# Reading the interface of a minibinder for an anti-sigma factor antagonist

The target is an anti-sigma factor antagonist from Nonomuraea.

Target sequence: MMSAGETPAPAPLRLTSSTAGDIAVITVEGVLDATTRQQFADHLDQAGTSIILDLAGAVFMDSRALGLIIHHWQASQAAGGKFALIGVDYRRAKIMWITGLAKVLPLYDDLDAALAALA

Starting binder sequence: SMTVEEILEELEDFEVSEETFDRLVMYLVALIKAYKEKGYVTKGELKGLLMIRDFFKDDGQKALFRAITEAHSKRLAEILDANQ

Here is the predicted structure of the unmutated complex.
Amino acid sequence: MMSAGETPAPAPLRLTSSTAGDIAVITVEGVLDATTRQQFADHLDQAGTSIILDLAGAVFMDSRALGLIIHHWQASQAAGGKFALIGVDYRRAKIMWITGLAKVLPLYDDLDAALAALA
Amino acid sequence: SMTVEEILEELEDFEVSEETFDRLVMYLVALIKAYKEKGYVTKGELKGLLMIRDFFKDDGQKALFRAITEAHSKRLAEILDANQ
């Protein structure tokens, strides 16, 4: 029952990885824009062909970040891999709705829902 | 001297700002919605779509262009594919 966990301000983007079977689960915390694009791209490039991208901690994304997500989604499909997005918040990822892509992207509420759908 | 085609290729190599790219995405969506509303593209609109496509240069940007067009209309995506 301590006071709120006041921590130092995080880096603009923090990426962490875990696995669920053969699927890389990548957790995003922070901003997905030009200043973080290479860090995000490099992490996705190393994740393999099956990815669950957890966007619950993403506070913003621009069009180029969405393009990178789309590229890896299509690459996973071409390789016979699995791909899902979880924790997407309309207010923080409006670009997905503005472009109309939210209705075709594999969006799920949480990890359990994504794993059930990808099984 | 340079041909028109060579001049256009040099312009295609020009990297646009983040703000300009976001505006190109919005304009693309607007043109697609106009197509969906009326069921055809004018020659001017097709030229505009192809010019916008030329600014989507890296693999992620190209994937984004295709995904947006396909999400709205397979027919329009086919028209654009037939033009290069």

All the structures and binding outcomes here come from computation, and none has been measured.

## Helices 2 and 4 against the target

Think of D22→H as a predicted downgrade to binding. On binder helix 2, aspartate and histidine both hydrogen-bond to target S63, but with histidine, binder L64 loses S63 and binder E18 shifts from target A34 toward D62. The larger ring may disturb its neighbours' fit, and the starting design remains the baseline.

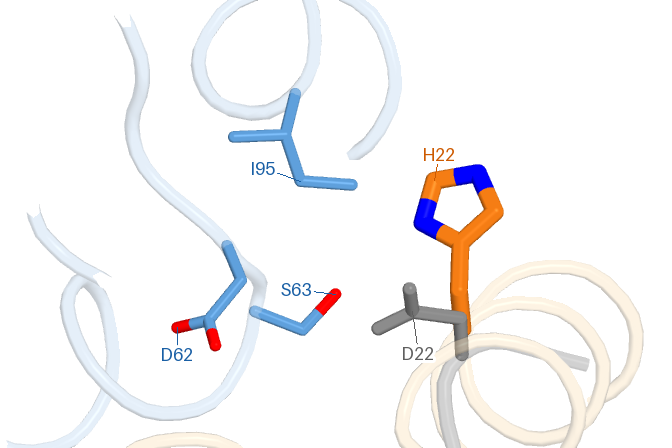
D22→H beside target D62, S63 and I95, with the old side chain gray, the new one orange and target residues blue. Dashes in these pictures mark polar contacts in a single prediction; the description keeps to bonds found in a majority of the models.

Once A67→M/H72→T is introduced on helix 4, predicted binding weakens. Methionine keeps target L101 and adds I70 and W73, but threonine loses the histidine's hydrogen bond to the target T99 backbone. Binder V16 also loses its backbone hydrogen bond to target R64. Either edit could be responsible.

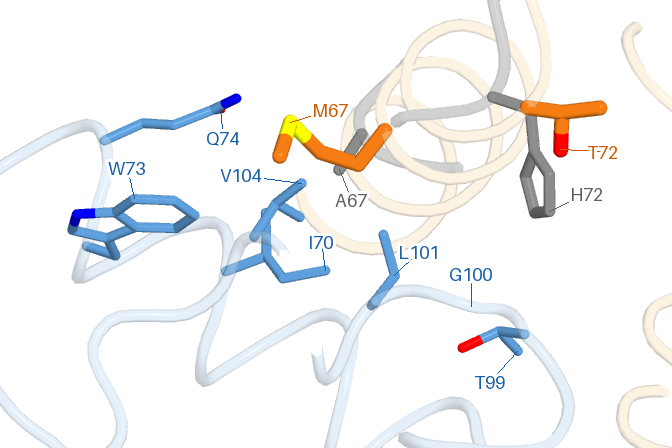
A67→M/H72→T with target I70, W73, T99 and L101.

For the G60→T/A63→W candidate, we'd expect binding to be far weaker than the baseline's. On helix 4, G60 only grazes target G67, L68 and H71, while A63 rests against target I70 and H71. The candidate cannot be placed reliably, so crowding by the added bulk is only a guess.

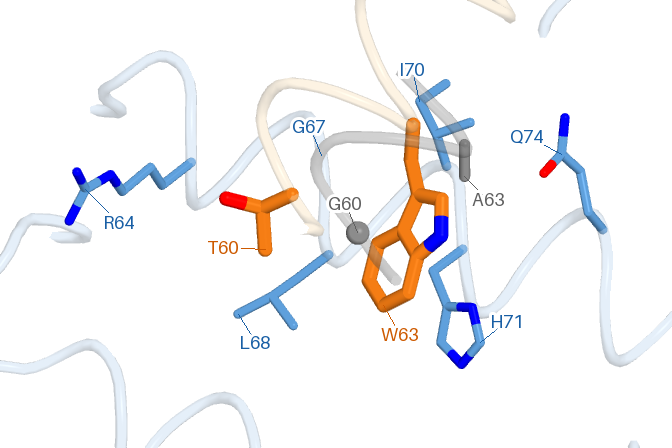
G60→T/A63→W with target G67, L68, I70 and H71.

The G60→E/Q61→E candidate is predicted to bind the target far better. Binder E60 lies against target G67, L68 and H71, and E61 forms a salt bridge with target R64, which glutamine only brushed. Fuller packing and charge pairing plausibly outweigh binder D59's lost contact with target H71, though this candidate cannot separate the two. Both edits enter the baseline.

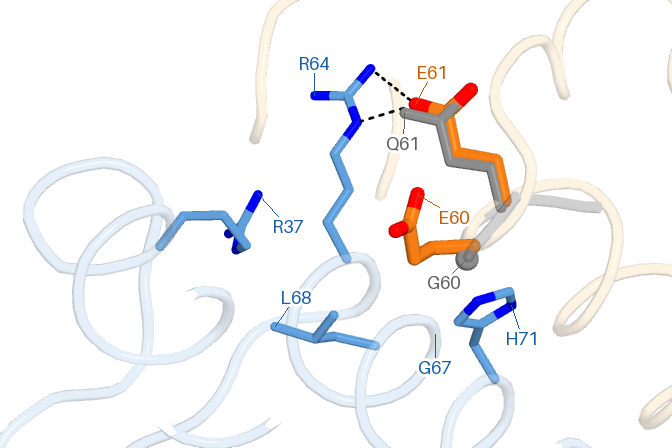
G60→E/Q61→E with target R37, R64, G67, L68 and H71.

Think of I68→L as a large downgrade in modelled binding. Both isomers sit on target T99 and L101, but with leucine, binder A67 moves from target L101 to I70 and binder V16 loses its bond to target R64. Isoleucine's branching may set how helix 4 seats.

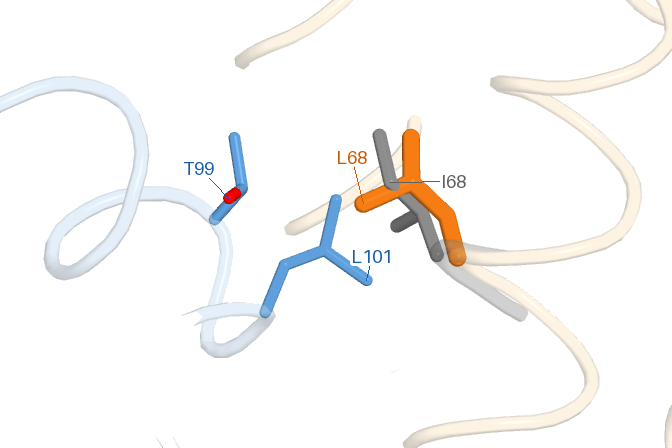
I68→L with target T99 and L101.

Once E61→V is introduced, the design becomes a much weaker binder in the prediction. Valine cannot make the salt bridge to target R64 and finds no lasting contact, while binder D22 and V25 lose contacts with target S63. This argues that E61 matters in its own right.

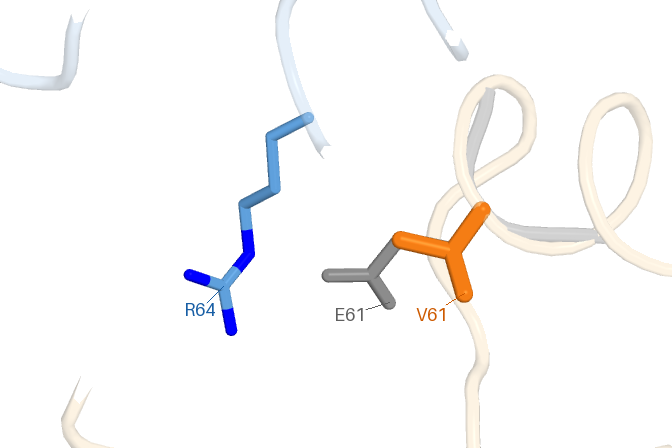
E61→V with target R64.

For D22→A/A63→L, we'd expect much weaker binding than the baseline's. Alanine gives up the aspartate's hydrogen bonds to the side chain and backbone of target S63, while leucine merely keeps target H71. Binder E18 and V25 lose packing too. The missing bonds are an appealing explanation, but neither edit is isolated.

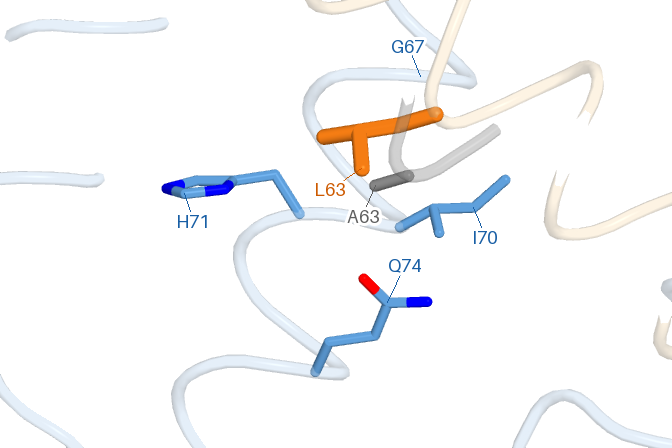
A63→L with target G67, I70, H71 and Q74.

The A71→Y candidate is predicted to bind about as well as the baseline. Further along helix 4, tyrosine keeps target V104 and also reaches G100 and K103. There seems to be room for a ring here but little reward, and alanine stays.

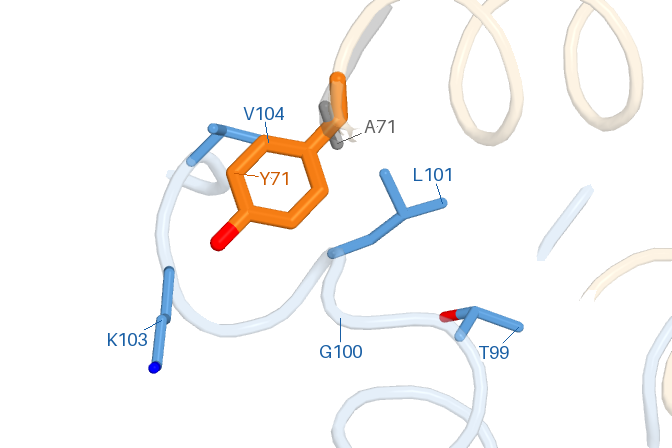
A71→Y with target G100, K103 and V104.

## The loop beside target R64

Think of E18→K as a severe predicted downgrade. In the binder loop before helix 2, E18 touches target A34 and pairs with R64, although it also lies near the target's acidic D62. The lysine candidate has no dependable placement; a positive charge may be repelled by target R64 and R37.

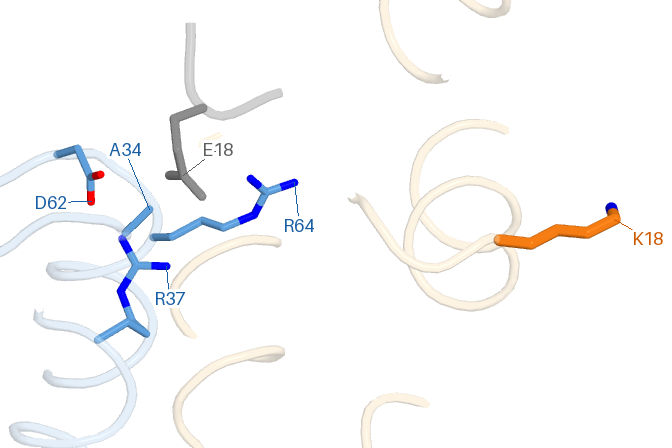
E18→K, overlaid on the earlier design's pose, with target A34, R37, D62 and R64.

## The packing face of helix 4

Once I68→H is introduced, computed binding becomes far weaker. The binding geometry is too uncertain to read new contacts. A polar ring is probably a poor substitute for isoleucine's hydrocarbon against target T99 and L101.

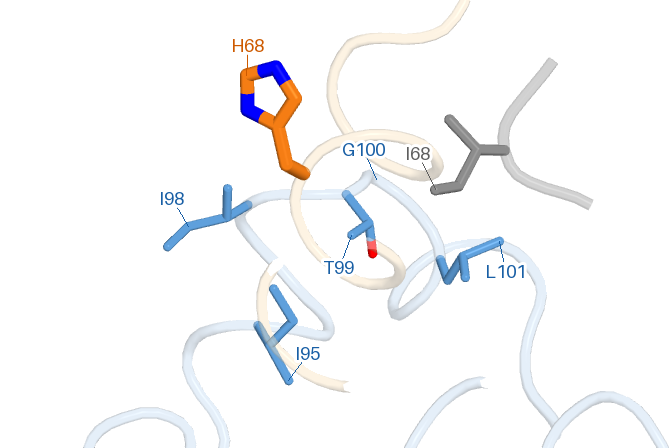
I68→H, overlaid on the earlier design's pose, with target I98, T99 and L101.

For K33→V/I68→L, we'd expect binding to be weaker than the baseline's. On helix 2, K33 skims target I98, whereas valine has no regular partner. Leucine keeps target T99 and L101, and binder A67 again trades target L101 for I70. The penalty is milder than with I68→L alone, for reasons the contacts don't reveal.

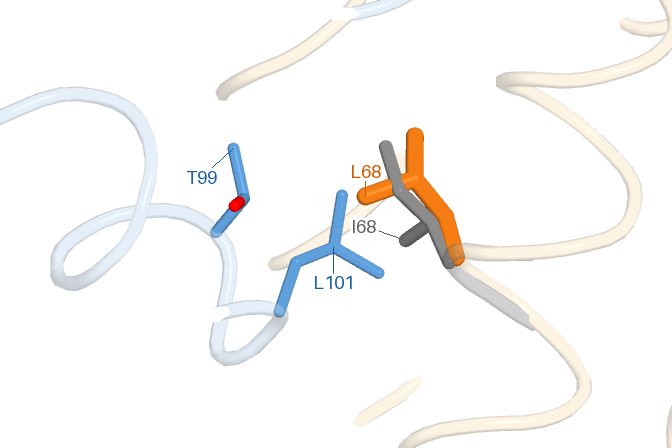
I68→L beside target T99 and L101.

The L64→H candidate is predicted to bind far worse. Binder L64 nestles against target S63, L66 and G67, where glycine lets a side chain approach the helix closely. Histidine yields no trustworthy complex, suggesting that this spot needs leucine's shape or nonpolar character.

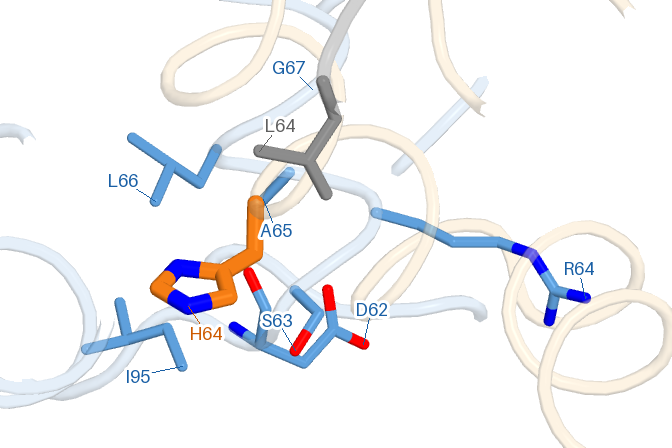
L64→H, overlaid on the earlier design's pose, with target S63, L66 and G67.

Think of V29→Y/I68→L as a large downgrade in expected binding. Tyrosine reaches from helix 2 onto target I98 and T99, which valine hardly met. Leucine holds target T99 and L101, but binder A67 shifts as before and binder L64 loses target G67. The added packing evidently fails to rescue I68→L.

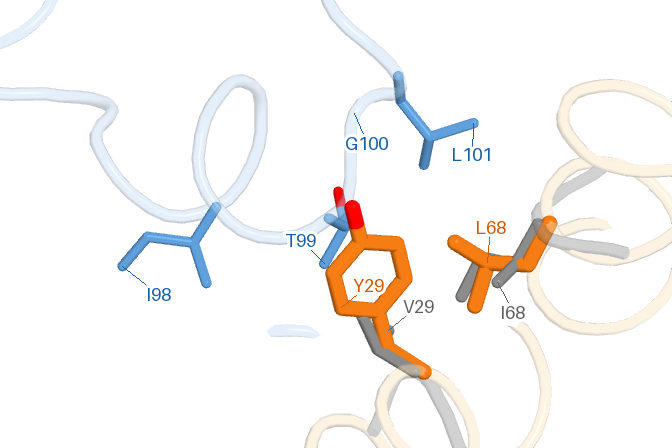
V29→Y/I68→L with target I98, T99 and L101.

Once E60→V/A63→L is introduced, predicted binding falls steeply. In the baseline, E60 covers target G67, L68 and H71, and A63 also meets that histidine. The candidate has no convincing bound arrangement. Losing glutamate's reach or enlarging residue 63 could each be the cause.

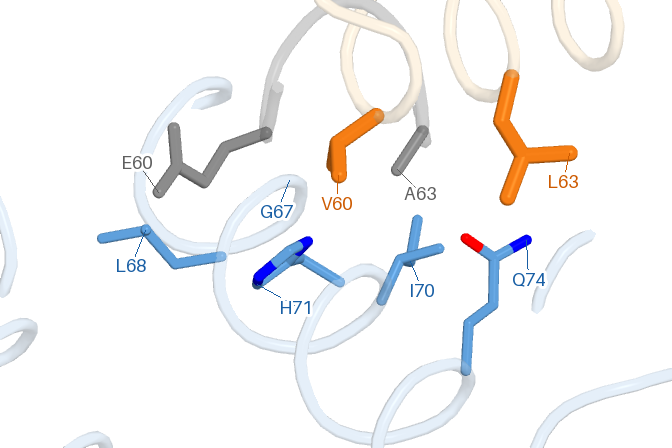
E60→V/A63→L with target G67, L68, I70 and H71.

## The N-terminal loops and helix 2

For E18→H, we'd expect binding to be stronger than the baseline's. Histidine keeps target A34 but gives up the R64 salt bridge, and binder V16 loses its bond to that arginine, so neither link is indispensable. Binder A67 gains target I70. A mostly neutral ring may ease repulsion from target D62 without lysine's full positive charge, although binder D22 now lies near that aspartate. H18 joins the baseline.

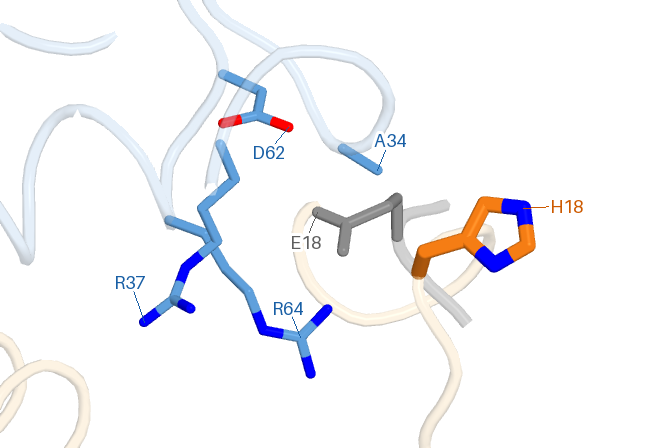
E18→H with target A34, R37, D62 and R64.

The S17→Y/V25→L candidate binds much worse in the prediction. In the loop, tyrosine loses serine's faint touch on target R64, while on helix 2 residue 25 swaps target S63 for I95. Binder D22 loses its bond to the target S63 backbone, and binder A67 leaves target L101. Helix 2 may be displaced, though either edit could contribute.

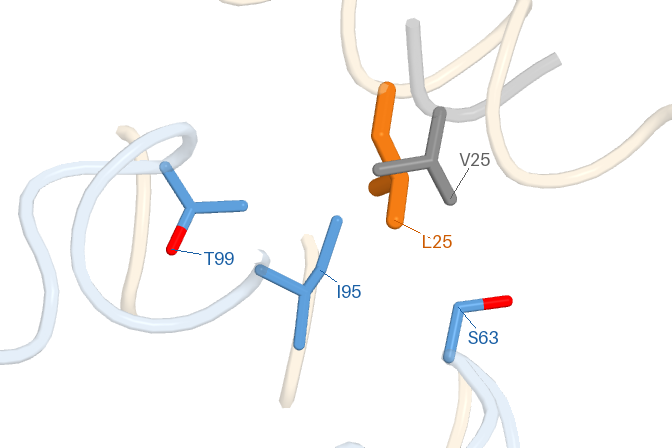
V25→L with target S63, I95 and T99.

Think of T3→D as a downgrade in computed binding. Neither residue, near the binder's N-terminus, keeps in contact with the target, so the interface offers no explanation.

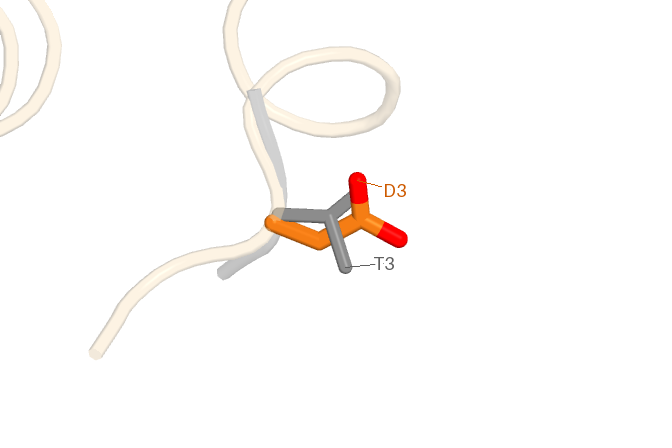
T3→D, with no target residue near enough to draw.

Once V16→L/S17→E is introduced, the binder is expected to hold less tightly. Both original loop residues lightly touch target R64, neither replacement settles on the target, and binder H18 comes off target A34. These residues may help by positioning the loop.

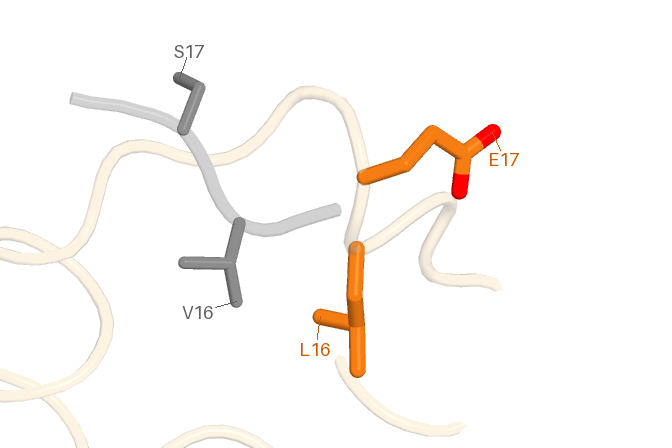
V16→L/S17→E, with the old binder overlaid on the new pose and no target residue near enough to draw.

## Helix 4 near target R37 and H71

For E60→H/A63→I, we'd expect weaker binding than the baseline's. In this baseline, E60 forms a salt bridge with target R37; histidine keeps the packing on target L68 and H71 but loses that pairing. Isoleucine adds target I70, while binder A67 loses it and binder M26 leaves target I98. Lost charge and added bulk are both plausible causes.

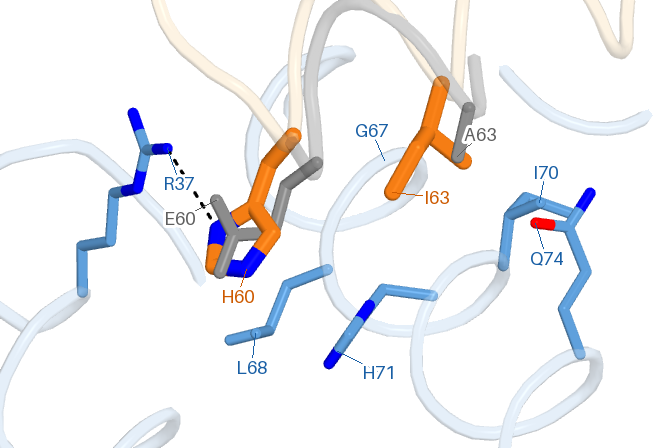
E60→H/A63→I with target R37, L68, I70 and H71.

## The whole interface

The best design carries E18→H/G60→E/Q61→E. It is predicted to bind far better than the start, and its interface is modelled with confidence.

Final binder sequence: SMTVEEILEELEDFEVSHETFDRLVMYLVALIKAYKEKGYVTKGELKGLLMIRDFFKDDEEKALFRAITEAHSKRLAEILDANQ

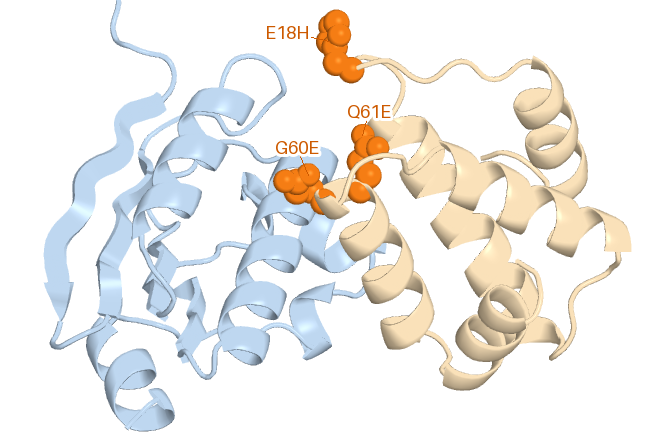
The final complex, with the target pale blue, the binder pale orange and side chains that differ from the start as orange spheres.

The predictions favor acidic residues around the start of binder helix 4, with D58 and E60 facing target R37 and E61 facing target R64. Beyond them, they favor closely fitted nonpolar side chains: leucine at 64 against target S63, L66 and G67, and isoleucine at 68 against target T99 and L101. Alanine suffices at binder 63, 67 and 71, and H72 supplies a hydrogen bond to the target T99 backbone.

On helix 2, the favored design keeps D22 bonded to target S63, with packing from binder F21, V25 and M26. At loop position 18, histidine is preferred to glutamate.

The edits to avoid on these predictions are lysine at 18, valine at 61, histidine at 22, 64 or 68, and even the conservative leucine at 68. Every candidate with a larger residue at 63 also fares worse, though always alongside a second edit. Extra contact alone is a poor guide here, since it often comes with losses elsewhere on the interface.